The target is an FHA domain-containing protein from Ahniella; the binder is a minibinder.

Target sequence: MLRIRIRFLSGSKEGTVEVFPTARYDCLYFGRDASCDVRFHPDQDPMVSRNHAVLEWRPQDGPQPVRVLLSDLLSSNGTFLNDRPVREATVVFSGDLVRFGRGGPLVRIELERAEPRDGEERPAVRQTQEMPRAEVADTQRRKIPNEP

Starting binder, the first parent sequence: MPYYYYYEFMEELEEFREELRSRRGRSRRARRRMRMIDTIKDQFMESGRGVLESIRRRLELYRRRARDEEEDEDLDELIRIVERVLR

Modelled complex:
Amino acid sequence: MLRIRIRFLSGSKEGTVEVFPTARYDCLYFGRDASCDVRFHPDQDPMVSRNHAVLEWRPQDGPQPVRVLLSDLLSSNGTFLNDRPVREATVVFSGDLVRFGRGGPLVRIELERAEPRDGEERPAVRQTQEMPRAEVADTQRRKIPNEP
Amino acid sequence: MPYYYYYEFMEELEEFREELRSRRGRSRRARRRMRMIDTIKDQFMESGRGVLESIRRRLELYRRRARDEEEDEDLDELIRIVERVLR
């Protein structure tokens, strides 16, 4: 099962990470509105609309077991995926950067597999998530980046 | 700007929002459309009529990618509401 991590790289929440298990959420709303799942500061993040963007997912066949799509909710200042404006529902991959408003907060979307383990191993590691190179894996055969 | 068309526009958006809620209140698609309606209302309150052409064009792009008839019809209705004010 995947977990979606929202890592704030700038803006009022810079340095924080919020984690959303895909089994408990069917989408994530981003915005300054109190009802959003990923909530931005109402005063300190003025480039973010009250209802700015939504991340949705559904199962799919293929190497990544879910298809994750980002859509802009007609935000005043736009939504940008890897510096390109989002004009229609757009596929997101792990490591992608999303900016909420030109000059607004930047987050990195991280998709990680939650393995059947508890805290027994840790650091990080994601295992071989495809990010860096890495390695591969498994030396870690037990790795996950947040890891941990 | 004339307060009559402002009021009529906001009422039409709210009527459509309520129709979506009563038709499929908790579906993901209906929730997304209701939030888009809320965004249109916010932008109109903030920037007035001048933002509506940009909103109409963005709705048209979404409609070209509609995945089924319900999504196409919902987006078409939003576009019609916006176009009535732009006339």
């Amino acid at each position: 099962m995947l977990r979606i991590r929202i890592r704030f790289l700038s803006g009022s929440k810079e340095g924080t990470v919020e984690v959303f298990p895909t089994a408990r959420y069917d989408c994530l709303y981003f915005g300054r509105d109190a009802s959003c799942d990923v909530r931005f500061h109402p005063d300190q993040d003025p480039m973010v609309s009250r209802n700015h963007a939504v991340l949705e997912w559904r199962p799919q066949d293929g190497p990544q077991p879910v298809r994750v799509l980002l859509s802009d909710l007609l935000s005043s200042n736009g939504t940008f995926l890897n510096d390109r404006p989002v004009r229609e529902a757009t596929v997101v991959f792990s490591g992608d950067l999303v900016r909420f408003g030109r000059g607004g907060p930047l987050v990195r979307i991280e998709l990680e597999r939650a393995e059947p383990r508890d805290g027994e191993e840790r650091p990080a590691v994601r295992q071989t998530q495809e990010m860096p190179r890495a390695e591969v894996a498994d030396t870690q055969r037990r790795k996950i980046p947040n890891e941990p | 700007m004339p307060y009559y068309y402002y009021y009529e526009f906001m009422e039409e958006l709210e009527e459509f929002r309520e129709e979506l809620r009563s038709r499929r209140g908790r579906s993901r698609r209906a929730r997304r459309r209701m939030r888009m309606i809320d965004t249109i209302k916010d932008q109109f309150m903030e920037s007035g009529r001048g933002v509506l052409e940009s909103i109409r064009r963005r709705l048209e792009l979404y409609r070209r990618r509609a995945r089924d008839e319900e999504e196409d019809e919902d987006l078409d209705e939003l576009i019609r509401i916006v176009e009535r004010v732009l006339r």

Every structure and binding effect described here is a model prediction, not an experimental finding.

## Trial 1: R32E/R65E

Q: Two arginines become glutamates. Binder Arg32, in helix 2, forms a salt bridge with target Glu56 and packs against Leu73. Binder Arg65, in helix 3, pairs with target Glu88. What happens when both charges are reversed?

A: Predicted binding is weaker, and the parent sequence stays as it was. The model no longer settles on a pose it can trust, so neither glutamate has contacts worth reading. A likely reason is repulsion, since each new negative charge would face an acidic target residue. The two mutations come together, so their shares of the loss are unknown.

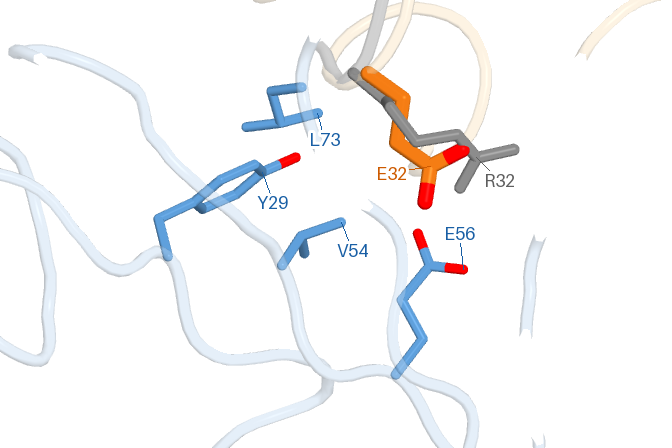
R32E laid onto the parent pose, with the old side chain in gray, the new one in orange and target residues, including Glu56 and Leu73, in blue. These views use one predicted model apiece and draw its polar contacts as dashes; only those that persist from model to model count as bonds in the text.

## Trial 2: G25Y/L61R

Q: Gly25 lies in a binder loop and has no steady contact with the target. Leu61, in helix 3, only grazes target Arg87. Do a tyrosine at 25 and an arginine at 61 help?

A: The pair is computed to be favorable, and both mutations are carried forward. Tyr25 still has no steady contact. Arg61 now packs along target Arg87, although the two carry like charges. The contacts do not really explain the gain: more packing at 61 may contribute, but the charges should work against it.

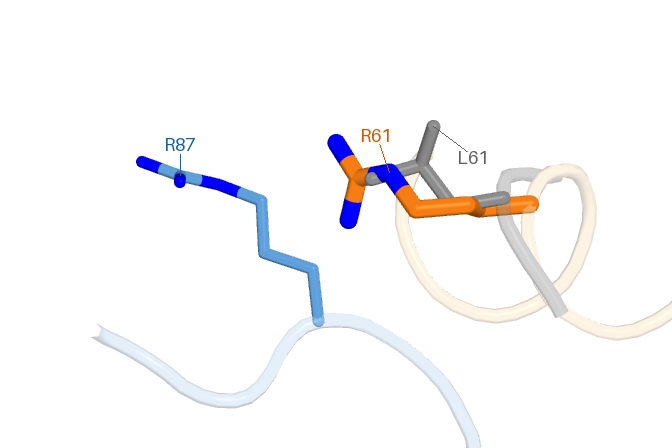
L61R beside target Arg87.

## Trial 3: R32E/R65E

Q: The double charge reversal is tried again, now on the updated parent sequence. Binder Arg32 still pairs with Glu56 and packs against Leu73, and its own backbone hydrogen-bonds to target Tyr29. Arg65 still pairs with Glu88. Does the new background tolerate the change?

A: No; predicted binding is much weaker, and the mutations are dropped. Once more there is no trustworthy pose from which to read new contacts. Like charges meeting at Glu56 and Glu88 remain the simplest inference, still without separating the two positions.

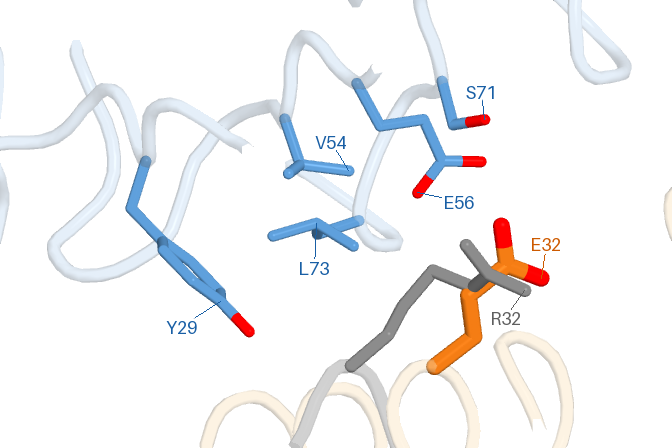
R32E in the updated parent sequence, near target Tyr29, Glu56, Ser71 and Leu73.

## Trial 4: S47R/R65Q

Q: Ser47, near the end of binder helix 2, has no steady target contact. Arg65 keeps its salt bridge with target Glu88. What if 47 gains a positive charge while 65 gives one up for a neutral, polar glutamine?

A: Predicted binding is stronger, and both mutations join the parent sequence. Arg47 only brushes target Ser76 and Asn77. Gln65 packs on Glu88 and Ala89, and its side chain hydrogen-bonds to the backbone of Ala89. Glutamine's polar side chain may make up for the lost salt bridge, though the trial does not show which mutation matters more.

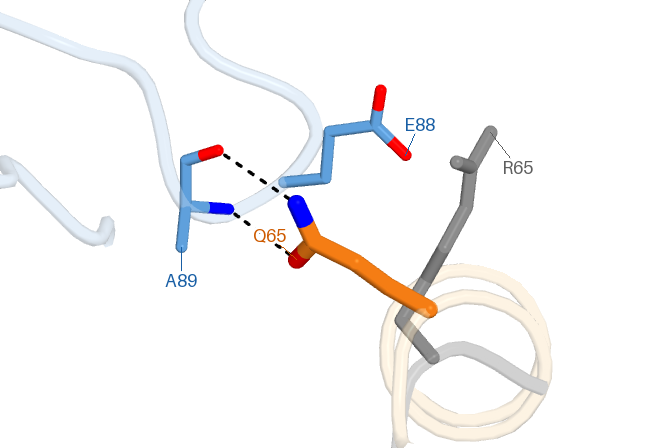
R65Q beside target Glu88 and Ala89.

## Trial 5: Q43N/R47S

Q: Binder Gln43, in helix 2, hydrogen-bonds through its side chain to the backbone of target Leu74 and packs on Ser76. Arg47 lightly touches Ser76 and Asn77. What follows if 43 is shortened to asparagine and 47 returns to serine?

A: The combination is computed to be unfavorable, and the parent sequence is unchanged. Asn43 keeps the bond to the Leu74 backbone and the packing on Ser76, and even adds a hydrogen bond to Ser76. Ser47 touches nothing steadily. Since Asn43 looks well placed, losing the longer, charged Arg47 is the likelier cost, but this is only an inference.

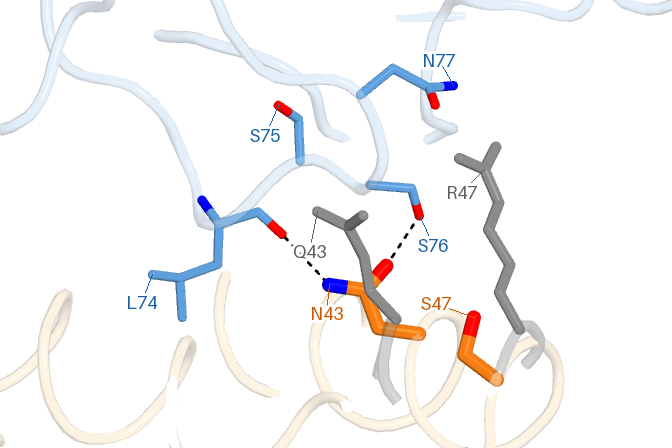
Q43N and R47S near target Leu74, Ser75, Ser76 and Asn77.

## Trial 6: Q43A/R58K

Q: Gln43 has the same contacts with Leu74 and Ser76 as before. Binder Arg58, in helix 3, forms a salt bridge with target Asp72, packs on Leu74 and hydrogen-bonds to the backbone of Ser75. Can alanine and lysine stand in for them?

A: Predicted binding is weaker, and neither mutation is kept. Ala43 makes no steady contact, as its small nonpolar side chain cannot hydrogen-bond. Lys58 keeps the Leu74 packing and the bond to the Ser75 backbone, but its salt bridge with Asp72 is gone. Either loss could contribute.

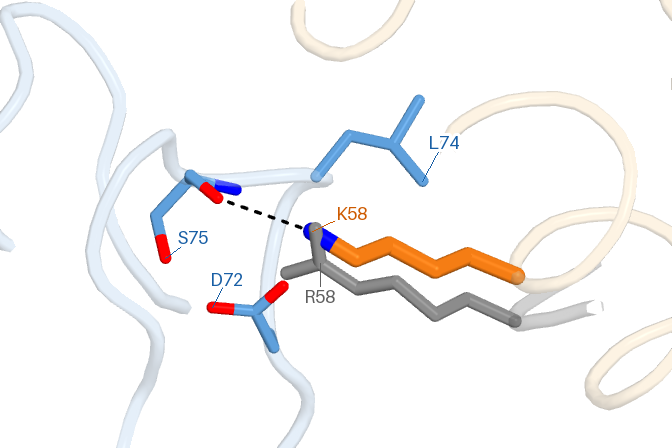
R58K near target Asp72, Leu74 and Ser75.

## Trial 7: R58V/R61K

Q: Arg58 again links target Asp72, Leu74 and Ser75, while Arg61 packs on target Arg87. What if 58 becomes a nonpolar valine and 61 a lysine?

A: Predicted binding is much weaker, so the parent sequence stands. Val58 still packs on Leu74 but has lost both polar links, and Lys61 hardly reaches Arg87. Nearby, Gln65 no longer packs on Ala89. Valine has neither the charge to pair with Asp72 nor a polar group for Ser75, which probably accounts for part of the drop.

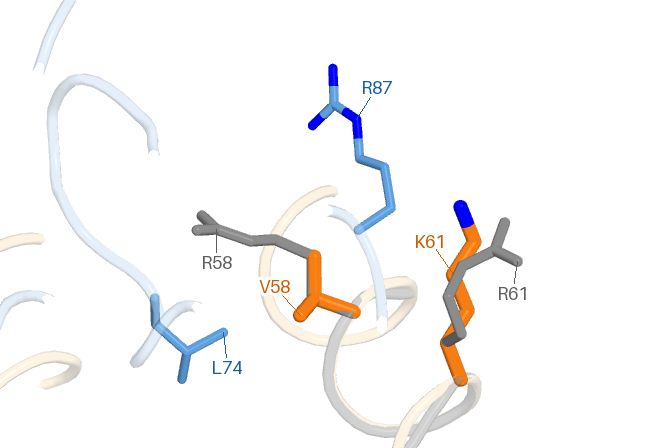
R58V and R61K near target Leu74 and Arg87, with the old binder laid onto the new pose.

## Trial 8: I40Y/Q65Y

Q: Binder Ile40, in helix 2, packs on target Leu74. Gln65 packs on Glu88 and Ala89 and hydrogen-bonds to the Ala89 backbone. How does a tyrosine at each position fare?

A: Badly: predicted binding is much weaker, and both mutations are discarded. No reliable pose emerges, so the new contacts are unknown. Tyrosine is larger than either residue it replaces, and crowding is a reasonable guess at one or both sites.

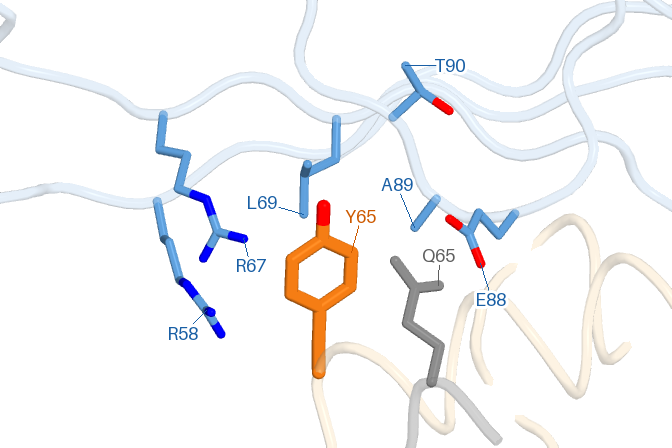
Q65Y laid onto the parent pose, near target Glu88 and Ala89.

## Trial 9: T39W/Y62W

Q: Binder Thr39, in helix 2, hydrogen-bonds through its side chain to the backbones of target Asn51 and Leu73 and packs on Leu74. Tyr62, in helix 3, packs on Ser71 and Glu88 and hydrogen-bonds to the backbone of Asp72. Would two large tryptophans grip better?

A: They are computed to be strongly unfavorable, and the parent sequence remains. The binder takes up a different pose. Trp39 packs on Leu73 and Leu74 but keeps only the bond to the Leu73 backbone; Trp62 turns to Glu56 and Leu73, leaving Asp72. The added bulk probably does not fit the original arrangement.

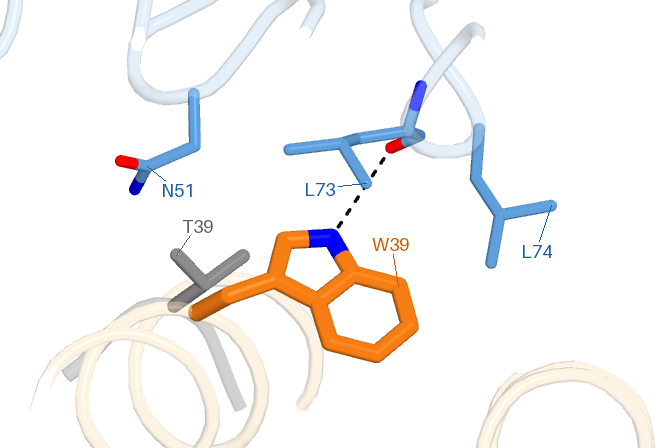
T39W near target Asn51, Leu73 and Leu74, with the old binder laid onto the new pose.

## Trial 10: R35K/R58K

Q: Binder Arg35, in helix 2, packs on target Tyr29 and Asn51 and hydrogen-bonds to Ser35 and Asn51. Arg58 holds Asp72, Leu74 and the Ser75 backbone. Is a positive charge alone enough at these two places?

A: Apparently not, as predicted binding is much weaker and neither lysine is kept. Yet Lys35 retains the old contacts and adds packing on Leu73, and the backbone of Arg32 gains a hydrogen bond to Tyr29. Lys58 again lacks the salt bridge with Asp72. That loss fits the direction of the result, but the contacts do not explain its size.

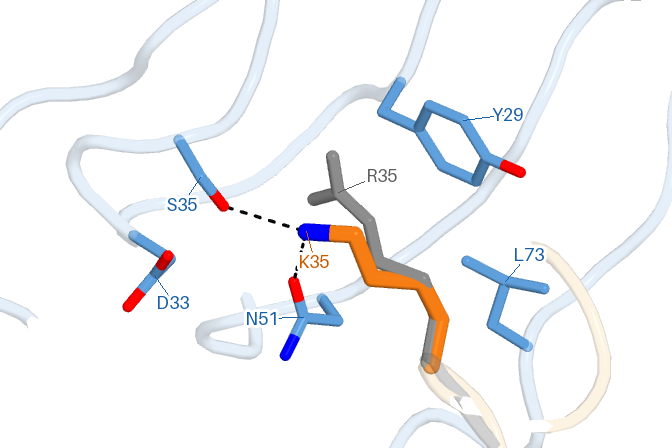
R35K near target Tyr29, Ser35, Asn51 and Leu73, with the old binder laid onto the new pose.

## Trial 11: T39S/Q43N

Q: Thr39 bonds to the backbones of Asn51 and Leu73 and packs on Leu74; Gln43 bonds to the Leu74 backbone and packs on Ser76. Both now become slightly smaller polar residues, with Arg47 left in place. Better or worse?

A: Predicted binding is stronger, and both mutations enter the parent sequence. Ser39 keeps every contact of Thr39. Asn43 keeps its bond to the Leu74 backbone and adds one to Ser76. Close by, Glu46 hydrogen-bonds to Ser76 and Arg47 to Asn77. The extra polar contacts around Ser76 are a plausible source of the gain.

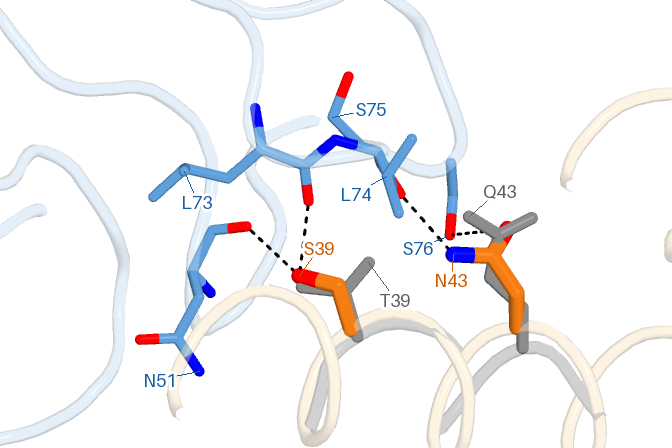
T39S and Q43N near target Asn51, Leu73, Leu74 and Ser76.

## Trial 12: R28L/S39I

Q: Binder Arg28, at the start of helix 2, forms a salt bridge with target Glu56, hydrogen-bonds to the Asp26 backbone and packs on Asp26 and Cys27. Ser39 has the contacts just described. What if both become nonpolar?

A: Predicted binding is much weaker, and the parent sequence is kept. The model finds no dependable pose. Neither leucine nor isoleucine has a side chain that can replace the lost hydrogen bonds or charge pairing, a likely reason for the failure, though the trial cannot say which site weighs more.

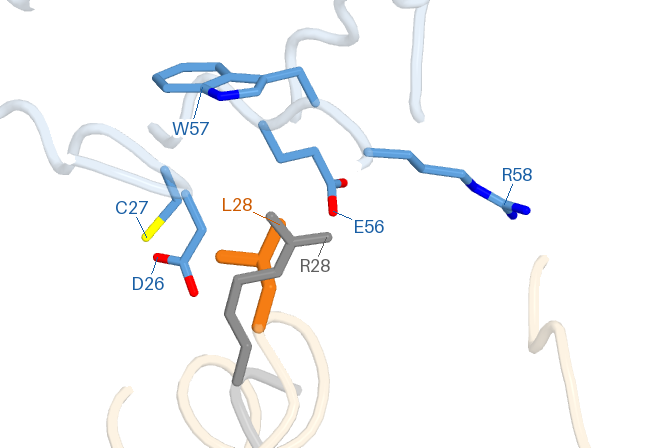
R28L near target Asp26, Cys27 and Glu56.

## Trial 13: M36R/R61M

Q: Binder Met36, in helix 2, packs on target Leu74. Arg61 packs on target Arg87 despite the like charge. Here a charge is added at 36 and one is removed at 61. What is the effect?

A: The pair is computed to be strongly unfavorable and goes no further. No trustworthy pose is left to show new contacts. A charged arginine is a poor match for the greasy Leu74, so M36R is the easier mutation to suspect, but the trial does not isolate it.

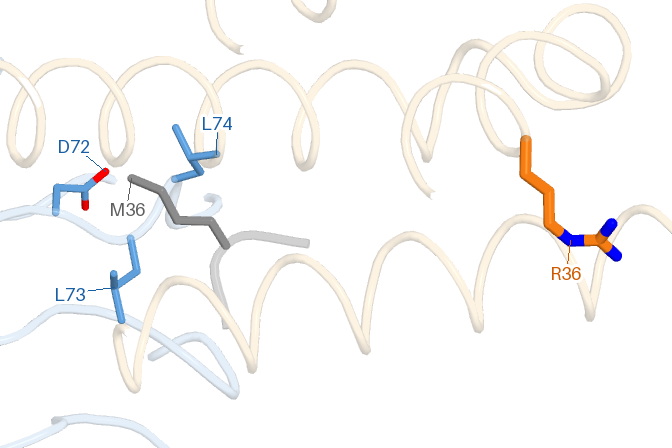
M36R laid onto the parent pose, near target Asp72, Leu73 and Leu74.

## Trial 14: R28Y/R35E

Q: Arg28 still reaches Asp26, Cys27 and Glu56. Arg35 packs on Tyr29, Asn51 and Leu73 and hydrogen-bonds to Ser35, including its backbone, and to Asn51. Can tyrosine and glutamate take over?

A: Predicted binding is much weaker, so both arginines stay. The pose shifts. Tyr28 packs on Cys27, and its backbone bonds to Tyr29; Glu35 keeps Tyr29 and Asn51 but loses Ser35 and Leu73. Arg31, Arg32 and Arg67 pick up new polar contacts, evidently without making up the difference. Removing two positive charges near acidic Asp26 and Glu56 may be part of the cause.

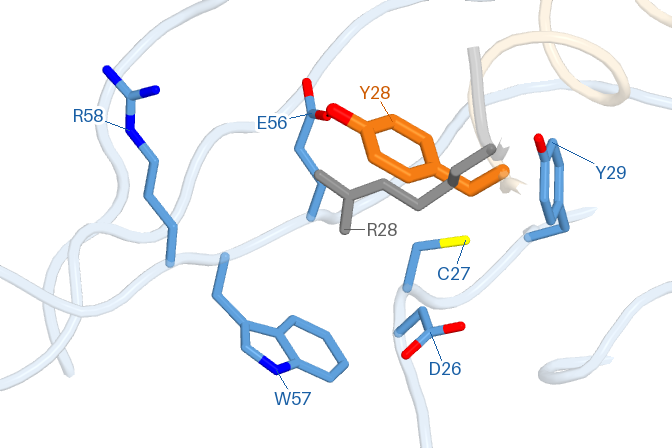
R28Y near target Asp26, Cys27, Tyr29 and Glu56.

## Trial 15: R24P/Y62H

Q: Arg24 sits in a binder loop with no steady target contact. Tyr62 packs on Ser71 and Glu88 and hydrogen-bonds to the Asp72 backbone. What do proline and histidine do there?

A: Predicted binding is stronger, and both mutations are carried forward. Pro24 still touches nothing steadily. His62 gives up the packing but keeps the bond to the Asp72 backbone. The pose shifts: the backbone of Arg28 now bonds to Tyr29, while Arg32 packs on Tyr29 and hydrogen-bonds to Ser71. These new contacts may explain the gain, but not which mutation brings them about.

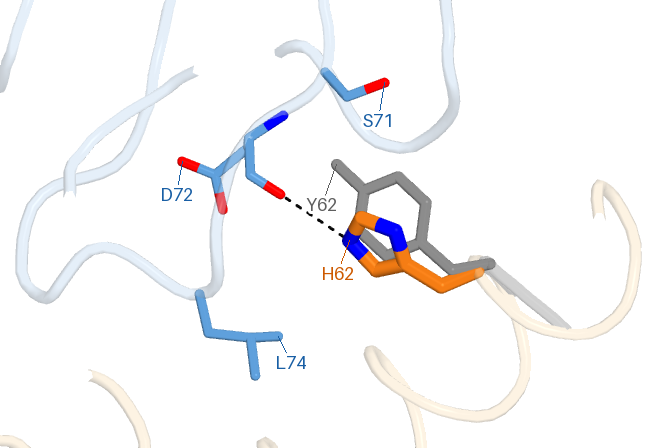
Y62H near target Ser71, Asp72 and Leu74, with the old binder laid onto the new pose.

## Trial 16: R28P/E46T

Q: In the shifted pose, Arg28 packs on Cys27 and Tyr29, forms a salt bridge with target Asp37 and bonds to Tyr29 through its backbone. Glu46, in helix 2, hydrogen-bonds to Ser76. Can proline and threonine replace them?

A: Predicted binding is weaker, and the parent sequence is retained. Pro28 only skims Asp26 and Tyr29, and Thr46 has no steady contact. The pose moves again, and Arg32 loses its links to Tyr29 and Ser71. Proline carries no charge to pair with Asp37, which probably contributes.

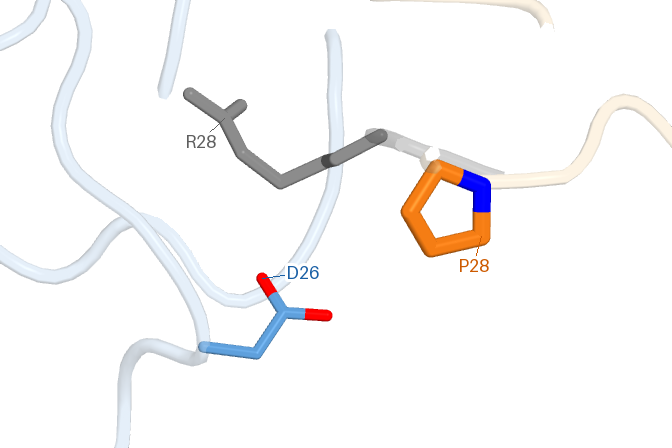
R28P near target Asp26, with the old binder laid onto the new pose.

## Trial 17: R64E/A66L

Q: Neither Arg64, in helix 3, nor Ala66, in the loop after it, has a steady target contact. Does changing them to glutamate and leucine matter?

A: It does, as predicted binding is weaker and neither mutation is kept. Both new residues are still without steady contacts, so any effect is indirect. The pose shifts: Arg28 gains packing on Asp26, but the backbone bonds from Arg28 and Arg32 to Tyr29 disappear, as does Arg32's packing there. Those losses fit the result; why the mutations cause them is unclear.

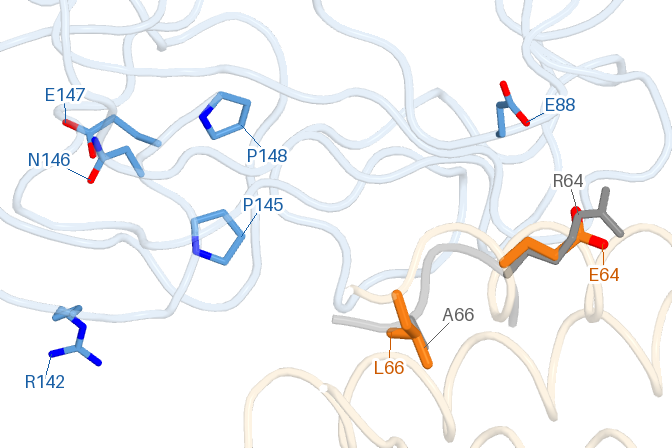
R64E and A66L, with target Glu88, Arg142 and Glu147 among the residues drawn.

## Trial 18: R26I/R28L

Q: Arg26, in a binder loop, has no steady contact. Arg28 has its salt bridge with Asp37, its packing on Cys27 and Tyr29 and its backbone bond to Tyr29. What if both become nonpolar?

A: Predicted binding is essentially unchanged, so the parent sequence stays. Ile26 touches nothing steadily. Leu28 packs on Asp26 and Cys27 without the salt bridge or the backbone bond, and after a shift in pose Arg32 loses its packing on Tyr29 and its bond to Ser71. The contacts do not show what offsets these losses.

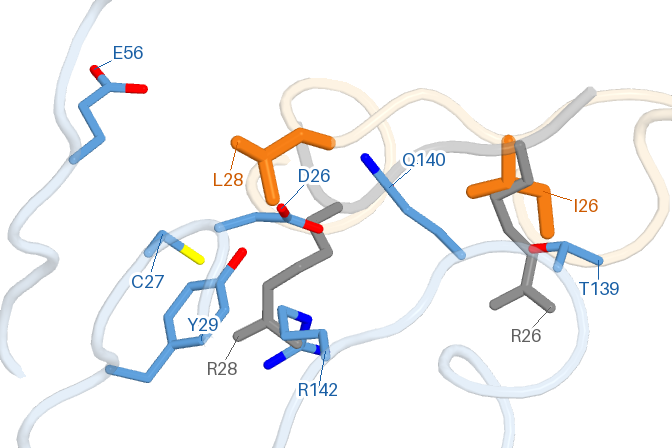
R28L and R26I near target Asp26, Cys27, Tyr29 and Glu56, with the old binder laid onto the new pose.

## The best design and what the target wants

The overall best is the parent sequence set in trial 15. Its predicted binding is much stronger than the starting design's, and it carries G25Y, L61R, S47R, R65Q, T39S, Q43N, R24P and Y62H.

Final binder: MPYYYYYEFMEELEEFREELRSRPYRSRRARRRMRMIDSIKDNFMERGRGVLESIRRRLERHRRQARDEEEDEDLDELIRIVERVLR

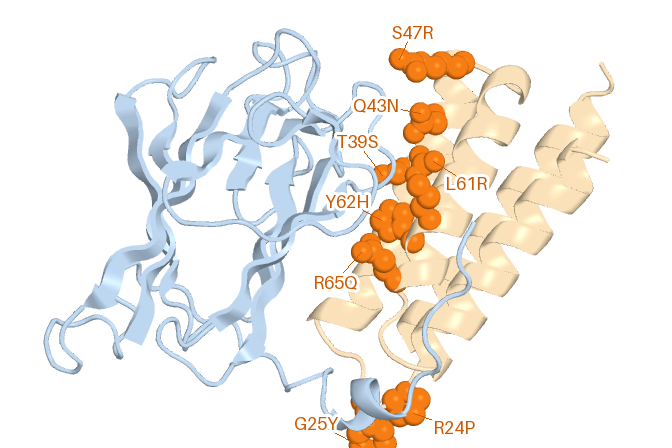
The whole final complex, with the target in pale blue, the binder in pale orange and the side chains that differ from the start as orange spheres.

The predictions favor a binder that covers target Leu74 with nonpolar side chains and surrounds it with polar ones. Met36, Ile40 and Leu59 do the covering. Arginine at 36 and tyrosine at 40 each appear in a failed pair, so charge or extra bulk there looks risky.

At 58, arginine is the safest choice: it alone pairs with Asp72, and lysine and valine both appear only in weaker combinations. Arginine is also favored at 35, where lysine and glutamate fare badly in company, and at 32, beside Glu56. Glutamate at 32 fails twice, each time together with glutamate at 65. Position 28 is less strict: leucine there is much weaker in one pair and neutral in another.

Small polar residues suit 39 and 43. Serine and asparagine are kept, while tryptophan and isoleucine at 39 and alanine at 43 belong to losing pairs. Asparagine at 43 gains only when Arg47 is present. Position 62 needs a side chain that reaches the Asp72 backbone, as tyrosine and histidine do and tryptophan does not. At 65, glutamine is preferred to glutamate or tyrosine.

What to avoid, then, is negative charge facing Glu56 or Glu88, large aromatics in tight places, and nonpolar replacements where a side chain makes hydrogen bonds. Positions without contacts still deserve care, since changing 64 and 66 together weakens predicted binding. Every trial pairs two mutations, so these lessons are best treated as leads to test one position at a time.